Engineer: The target is 2-C-methyl-D-erythritol 2,4-cyclodiphosphate synthase from Carboxydothermus hydrogenoformans.

Target sequence: MMIRIGFGYDVHPLVEGRKLIIGGVEIPFTKGLLGHSDADVLYHAIADAFLGSLALGDIGQLFPDNDERYRGIDSGLLLQEVYRRVRERGYCLNNLDAVIVAQKPKLLPFIQKMRENLAVLLNTAIENISVKATTTEGLGFAGREEGIAAYAVITVKEVLENG

Starting minibinder sequence: NNGSGGGSPADNKRKERLLAQIGRAILEIAVSLATLDDIYTELAKTSDKKYRARLKEAAAKTSAKLAASIAELKEKIAQYNQ

Predicted structure:
Amino acid sequence: MMIRIGFGYDVHPLVEGRKLIIGGVEIPFTKGLLGHSDADVLYHAIADAFLGSLALGDIGQLFPDNDERYRGIDSGLLLQEVYRRVRERGYCLNNLDAVIVAQKPKLLPFIQKMRENLAVLLNTAIENISVKATTTEGLGFAGREEGIAAYAVITVKEVLENG
Amino acid sequence: NNGSGGGSPADNKRKERLLAQIGRAILEIAVSLATLDDIYTELAKTSDKKYRARLKEAAAKTSAKLAASIAELKEKIAQYNQ
Repeated sequence: MMIRIGFGYDVHPLVEGRKLIIGGVEIPFTKGLLGHSDADVLYHAIADAFLGSLALGDIGQLFPDNDERYRGIDSGLLLQEVYRRVRERGYCLNNLDAVIVAQKPKLLPFIQKMRENLAVLLNTAIENISVKATTTEGLGFAGREEGIAAYAVITVKEVLENG
Repeated sequence: NNGSGGGSPADNKRKERLLAQIGRAILEIAVSLATLDDIYTELAKTSDKKYRARLKEAAAKTSAKLAASIAELKEKIAQYNQ
């Protein structure tokens, strides 16, 4: 059975006048993430990890920022399309582990819902999905509340059923 | 490495778990390296002795965490190759 690993990273600026959406969860805060889509930094990092696991490029190549079709789009739809391509290649998710790097707001109350959203979207058991949050202890752009970053590692396994 | 190509269902499950653990260690290494970069960038910008002392303490803590993650990675790779 073939098993592959992928790694993804994404970052978005924190700005006033935007909703804060991470892992498909709208989080109460005074700022939100800036981007062409809904700027869900966690979903984007996961999408990049999936694409990397099969050497399919990155989310920016598939969904260019200058394409009006993707303005304001729900990043769950982008991740869903990426996972459809992974499934088409004969692979499925084995496990997902992610870290969200944010000084504020506190993300712990929302982590379980993010995991639930991902489990539904990726049609997998919630036990295969780990999401964690950490601060930088006030350091760097994340510590200054200038942006939020996400890291994701995924493993995929070959579906050996009917080939 | 020299693992059996015709793994049993139990062996496949073991390898899936080990690969997941390898992935988690890689993630922690990446985060720790980014944290160290932030710390050293800040150290280059400040001459405040108290702040520098706290940054050095944070660097030591993060370096220890990085070393532990690297050790875990090596251990899980060795187990994967059994």

Analyst: However plausible they look, the structures and binding effects here are all computed rather than measured.

Engineer: The first design carries A20L, in the binder's first helix, where alanine rests against the target's N95. Is it predicted to bind more strongly than the start?

Analyst: No, predicted binding weakens, so the start remains our reference, the best design so far. The variant cannot be placed reliably on the target, which leaves its contacts unknown. There may be too little room beside N95 for leucine.

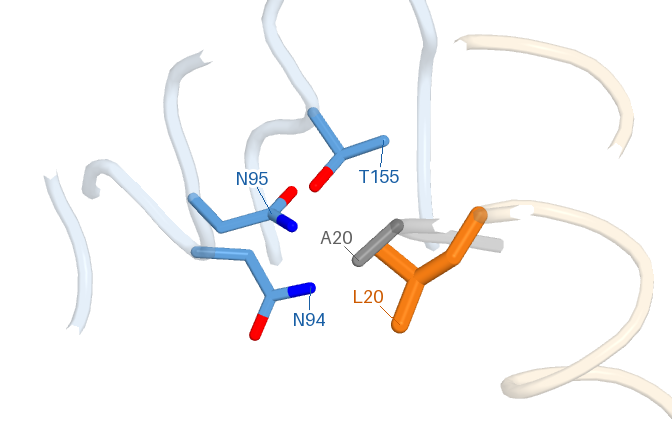
A20L near target residues N94, N95 and T155, with the old side chain in gray, the new one in orange and the target's residues in blue. Dashes in these pictures mark polar contacts in a single prediction; the text goes by what most predictions agree on, which may be fewer bonds.

Engineer: I'm thinking about E42K for the binder. This first-helix glutamate only grazes the target's L139 and R144. Worth it?

Analyst: Probably not; binding is predicted to fall, and E42 stays. No trustworthy bound arrangement emerges. The mutation turns a negative charge positive near an arginine, so repulsion from R144 is a reasonable guess.

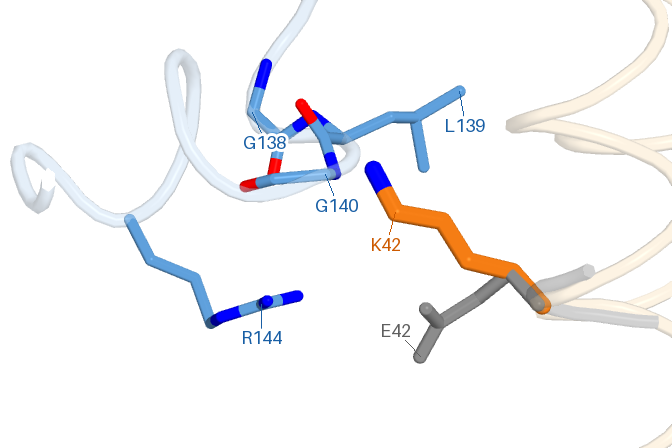
E42K laid onto the reference's pose, near target residues L139, G140 and R144.

Engineer: The binder's A34, also in the first helix, lightly brushes the target's Y151. After A34S, does the binder attach better?

Analyst: No, it is expected to attach about as before, and the reference keeps alanine. Serine does form a hydrogen bond to Y151. Its hydroxyl probably gives up bonds to water in exchange, leaving little net benefit.

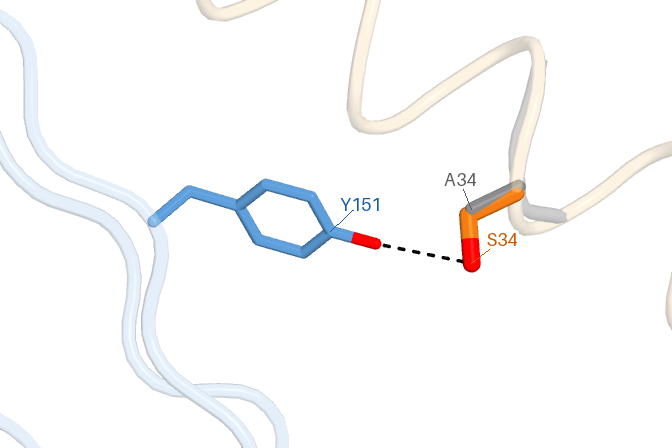
A34S beside the target's Y151.

Engineer: L27, midway along the binder's first helix, lies against the target's D97, A98, V99, Y151 and V153. Is L27F a gain or a loss?

Analyst: Seemingly a loss, going by the prediction, so leucine stays. Where the variant would sit is uncertain. Leucine appears to fit this largely nonpolar patch of strands closely, and a larger, rigid ring may not, even though it is also hydrophobic.

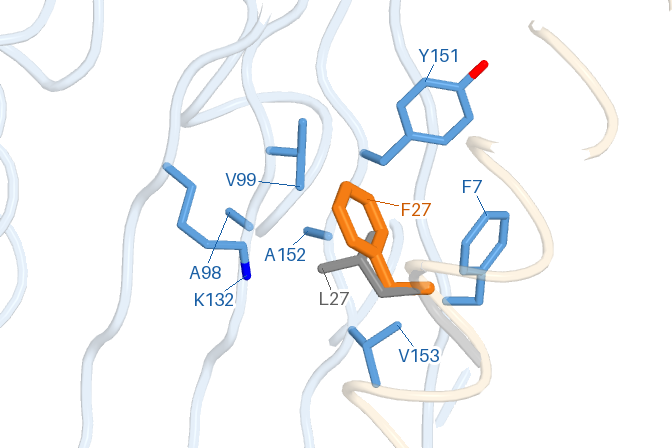
L27F laid onto the reference's pose, among target residues including F7, V99, Y151 and V153.

Engineer: One turn earlier, the binder's G23 has only marginal contact with the target's I5 and V153. Rate G23W: helps, hurts, or neutral?

Analyst: It hurts predicted binding and is dropped. The modelled complex is too uncertain to show tryptophan's contacts. Glycine may let the helix lie close to the target's strands, so sparse contact need not mean there is room for a big side chain.

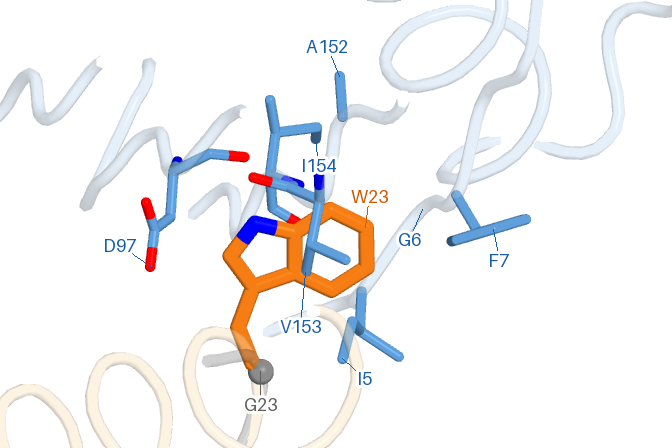
G23W laid onto the reference's pose, near target residues including I5, F7 and V153.

Engineer: Back to the binder's A20, which sits against the target's N95. Does A20Q bring stronger predicted binding than the reference?

Analyst: No, computed binding weakens, and alanine is kept. Again there is no dependable placement. Since nonpolar leucine and polar glutamine both lose here, size is a likelier problem than polarity.

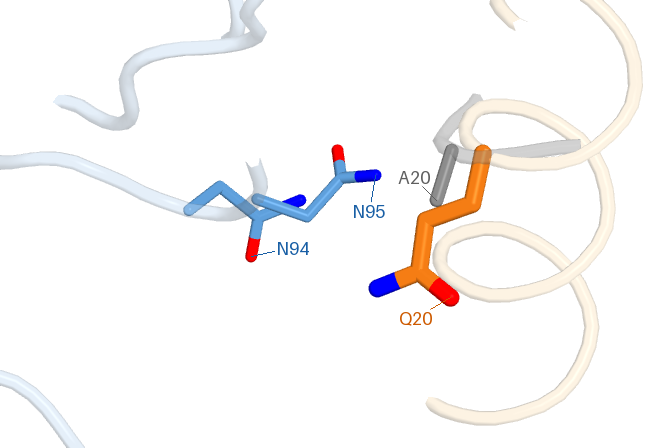
A20Q next to the target's N94 and N95.

Engineer: E16, in the binder's first helix, touches the target's M1 and N94, with a backbone hydrogen bond to N94 and a salt bridge to K157. Is E16N worth making?

Analyst: Probably not; a drop in binding is predicted, so E16 remains. The variant's position on the target is unresolved. Asparagine is shorter and uncharged, so it cannot keep the salt bridge, which plausibly helps secure this end of the helix.

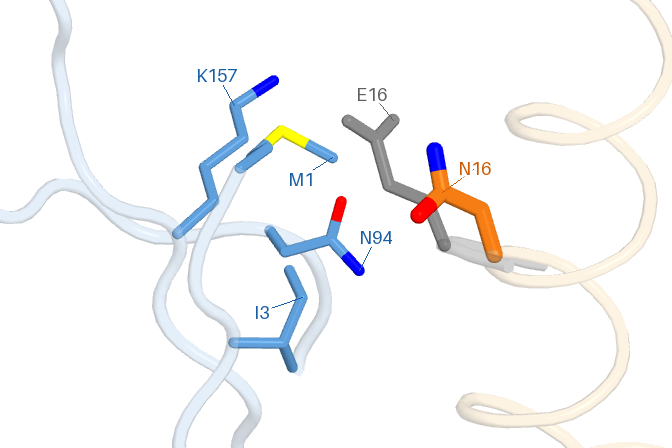
E16N with target residues M1, I3, N94 and K157.

Engineer: V31, on the same binder helix, nestles against the target's V99 and Y151. Does the binder attach better after V31A?

Analyst: No, it is predicted to attach less well, and valine stays. Alanine's contacts cannot be read with confidence, but removing two methyl groups probably leaves a gap in the hydrophobic packing. Shrinking a side chain can apparently be costly on this face, just as enlarging one can.

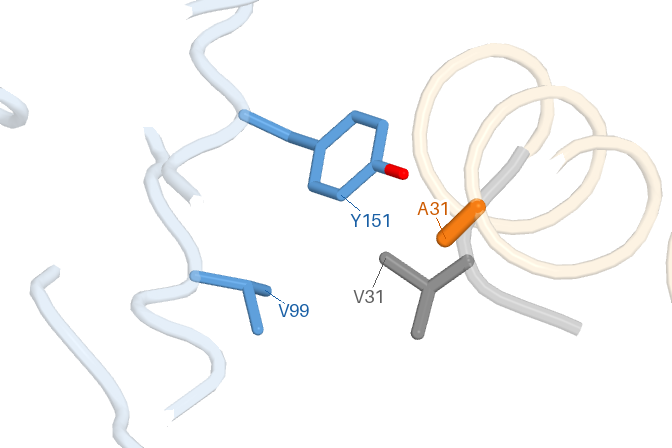
V31A facing the target's V99 and Y151.

Engineer: A turn further along, the binder's T35 has no lasting contact with the target. In your view, is T35Y a gain or a loss?

Analyst: A large predicted gain, and this design becomes the reference. Tyrosine lies against T136 and L139 in a target loop. Its ring seems to span a gap that threonine cannot, adding buried surface beyond the patch on the strands.

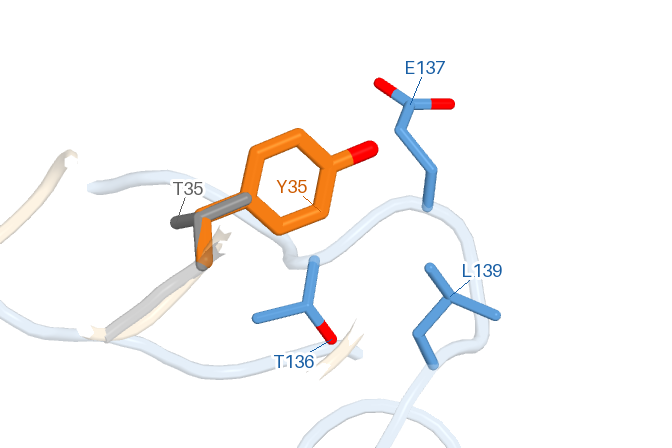
T35Y with target residues T136, E137 and L139.

Engineer: With Y35 carried forward, rate N12L. This asparagine, early in the binder's first helix, leans on the target's M1.

Analyst: Neutral in the prediction, so N12 stays. Leucine also touches M1, while the binder's E16 loses its contact with M1 and its A20 loses contact with the target's N95. Any benefit from a more hydrophobic partner for methionine may be offset by those losses.

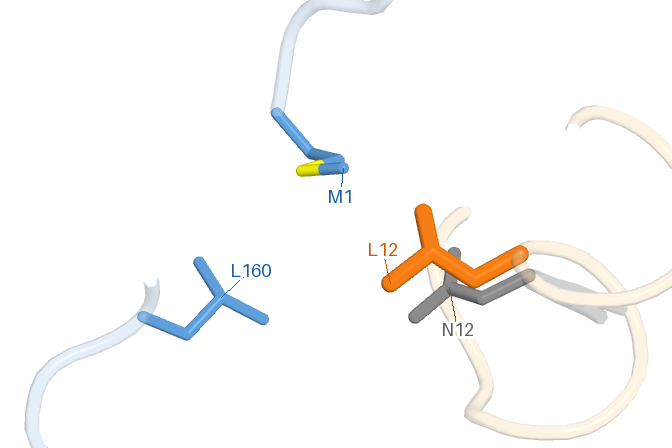
N12L near the target's M1 and L160.

Engineer: L55, in the binder's second helix, presses against the target's L139. Is L55S expected to bind more strongly than the reference?

Analyst: No, modelled binding weakens, and leucine is retained. Serine scarcely reaches L139. Elsewhere, the binder's Y35 gains a hydrogen bond to the backbone of target T136, its D38 meets target G140, and its E42 forms a salt bridge with target R144. These apparently do not make up for the lost packing between the two leucines.

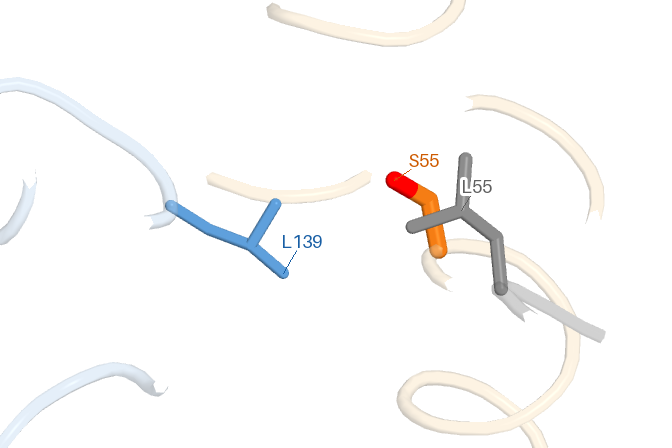
L55S beside the target's L139.

Engineer: I'm thinking about L27F with Y35 now present. The binder's leucine covers the target's D97, A98, V99, Y151 and V153. Worth it?

Analyst: Probably not; binding is predicted to fall sharply, and the reference stands. Once more the variant has no well-defined place on the target. The added loop contact seems unable to compensate for a poor fit in the middle of the interface.

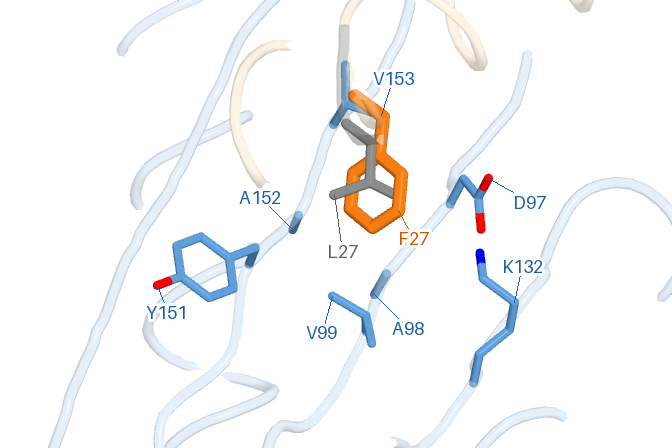
L27F among target residues including D97, V99, Y151 and V153.

Engineer: G5 lies in a loop near the binder's N-terminus and makes no consistent contact with the target. Does G5V make the binder attach better?

Analyst: No, predicted attachment is about as before, and glycine stays. Valine finds no steady partner either, presumably because the position lies away from the interface.

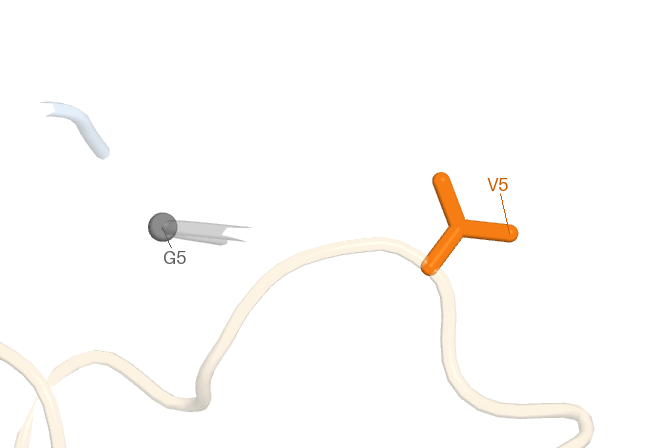
G5V, with the old binder laid onto the new pose and no target residue close enough to draw.

Engineer: A58, in the binder's second helix, also lacks a steady target contact. Would you call A58M a gain or a loss?

Analyst: Seemingly a gain in predicted binding, so M58 joins Y35 in the reference. Methionine reaches the target's E137, in the loop that Y35 engages. Glutamate is charged at its tip but has a nonpolar stem, which may give a long, flexible side chain something to rest on.

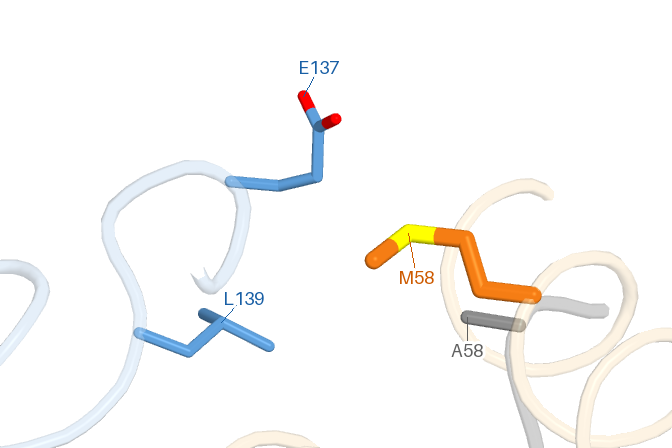
A58M near the target's E137 and L139.

Engineer: The binder's L19, in the first helix, sits against the target's I3 and T155. Rate L19M: helps, hurts, or neutral?

Analyst: It helps, by the prediction, and the reference now carries M19 too. Methionine touches the same I3 and T155, so the contacts alone do not explain the gain. Its unbranched chain may simply settle more comfortably over those strands.

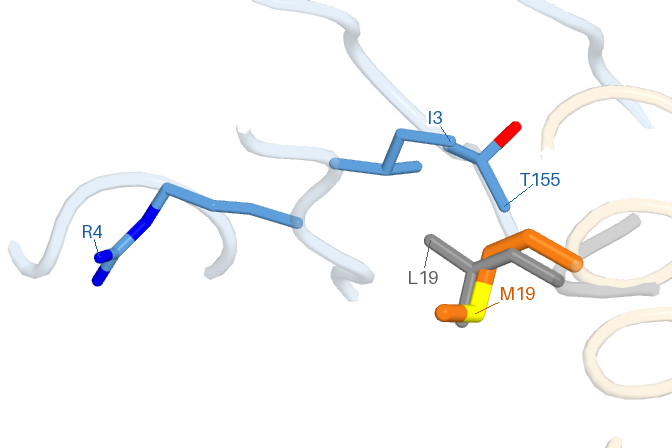
L19M with target residues I3, R4 and T155.

Engineer: A71, in the binder's second helix, has no regular partner on the target. Does A71E give stronger predicted binding than the reference?

Analyst: No; computed binding roughly matches the reference, which keeps alanine. Glutamate makes no persistent target contact either, and its charge is probably too far away to matter.

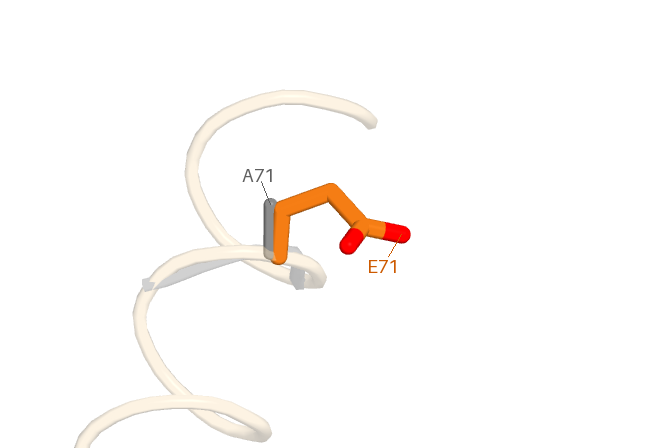
A71E, with no target residue near enough to be shown.

Engineer: The binder's R24, in the first helix, rests on the target's D97 in the starting design but only skims it in the reference. Is R24Q worth it?

Analyst: Not for binding; no real change is expected, and arginine stays. Glutamine skims D97 in the same way. Although arginine and aspartate carry opposite charges, this pair appears to contribute little.

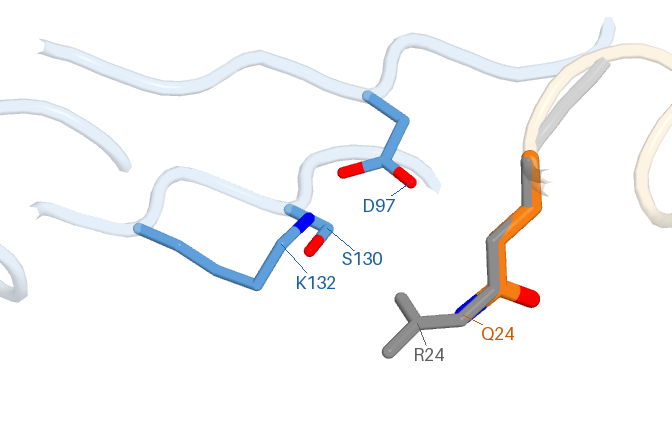
R24Q near target residues D97, S130 and K132.

Engineer: Which design is best overall?

Analyst: The one combining L19M, T35Y and A58M. It is predicted to bind far better than the start, and its interface is modelled with confidence.

Final sequence: NNGSGGGSPADNKRKERLMAQIGRAILEIAVSLAYLDDIYTELAKTSDKKYRARLKEMAAKTSAKLAASIAELKEKIAQYNQ

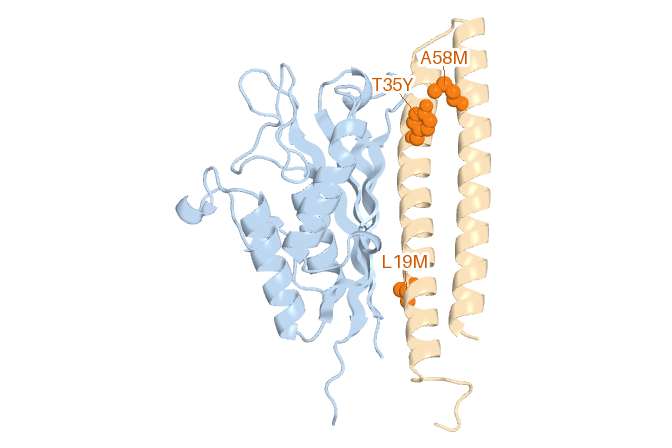
The whole final complex, with the target in pale blue, the binder in pale orange and the side chains that differ from the start as orange spheres.

Engineer: What does this target want from a binder?

Analyst: The predictions favor a helix fitted closely to the target's strands. At its center are medium-sized aliphatic side chains, the binder's L27 and V31, over the target's V99 and Y151, with binder A30 against target F7. Toward one end, they favor methionine at binder position 19, on the target's I3 and T155, and glutamate at 16, paired with the target's K157.

They also favor large, mostly nonpolar side chains that reach the target's loop from T136 to L139. The binder's Y35 gives the biggest predicted gain and rests on T136 in the final design, while its M58 meets E137 and its L55 meets L139. The binder's D38, I39 and E42 gather around that same target leucine.

On the binder, the predictions argue against enlarging A20, putting tryptophan at 23 or phenylalanine at 27, trimming V31 or L55, giving up the E16 salt bridge, and placing lysine at 42 near the target's R144. They show no clear benefit from a serine hydrogen bond at 34, from the mutations tried at 12 and 24, or from those away from the interface at 5 and 71.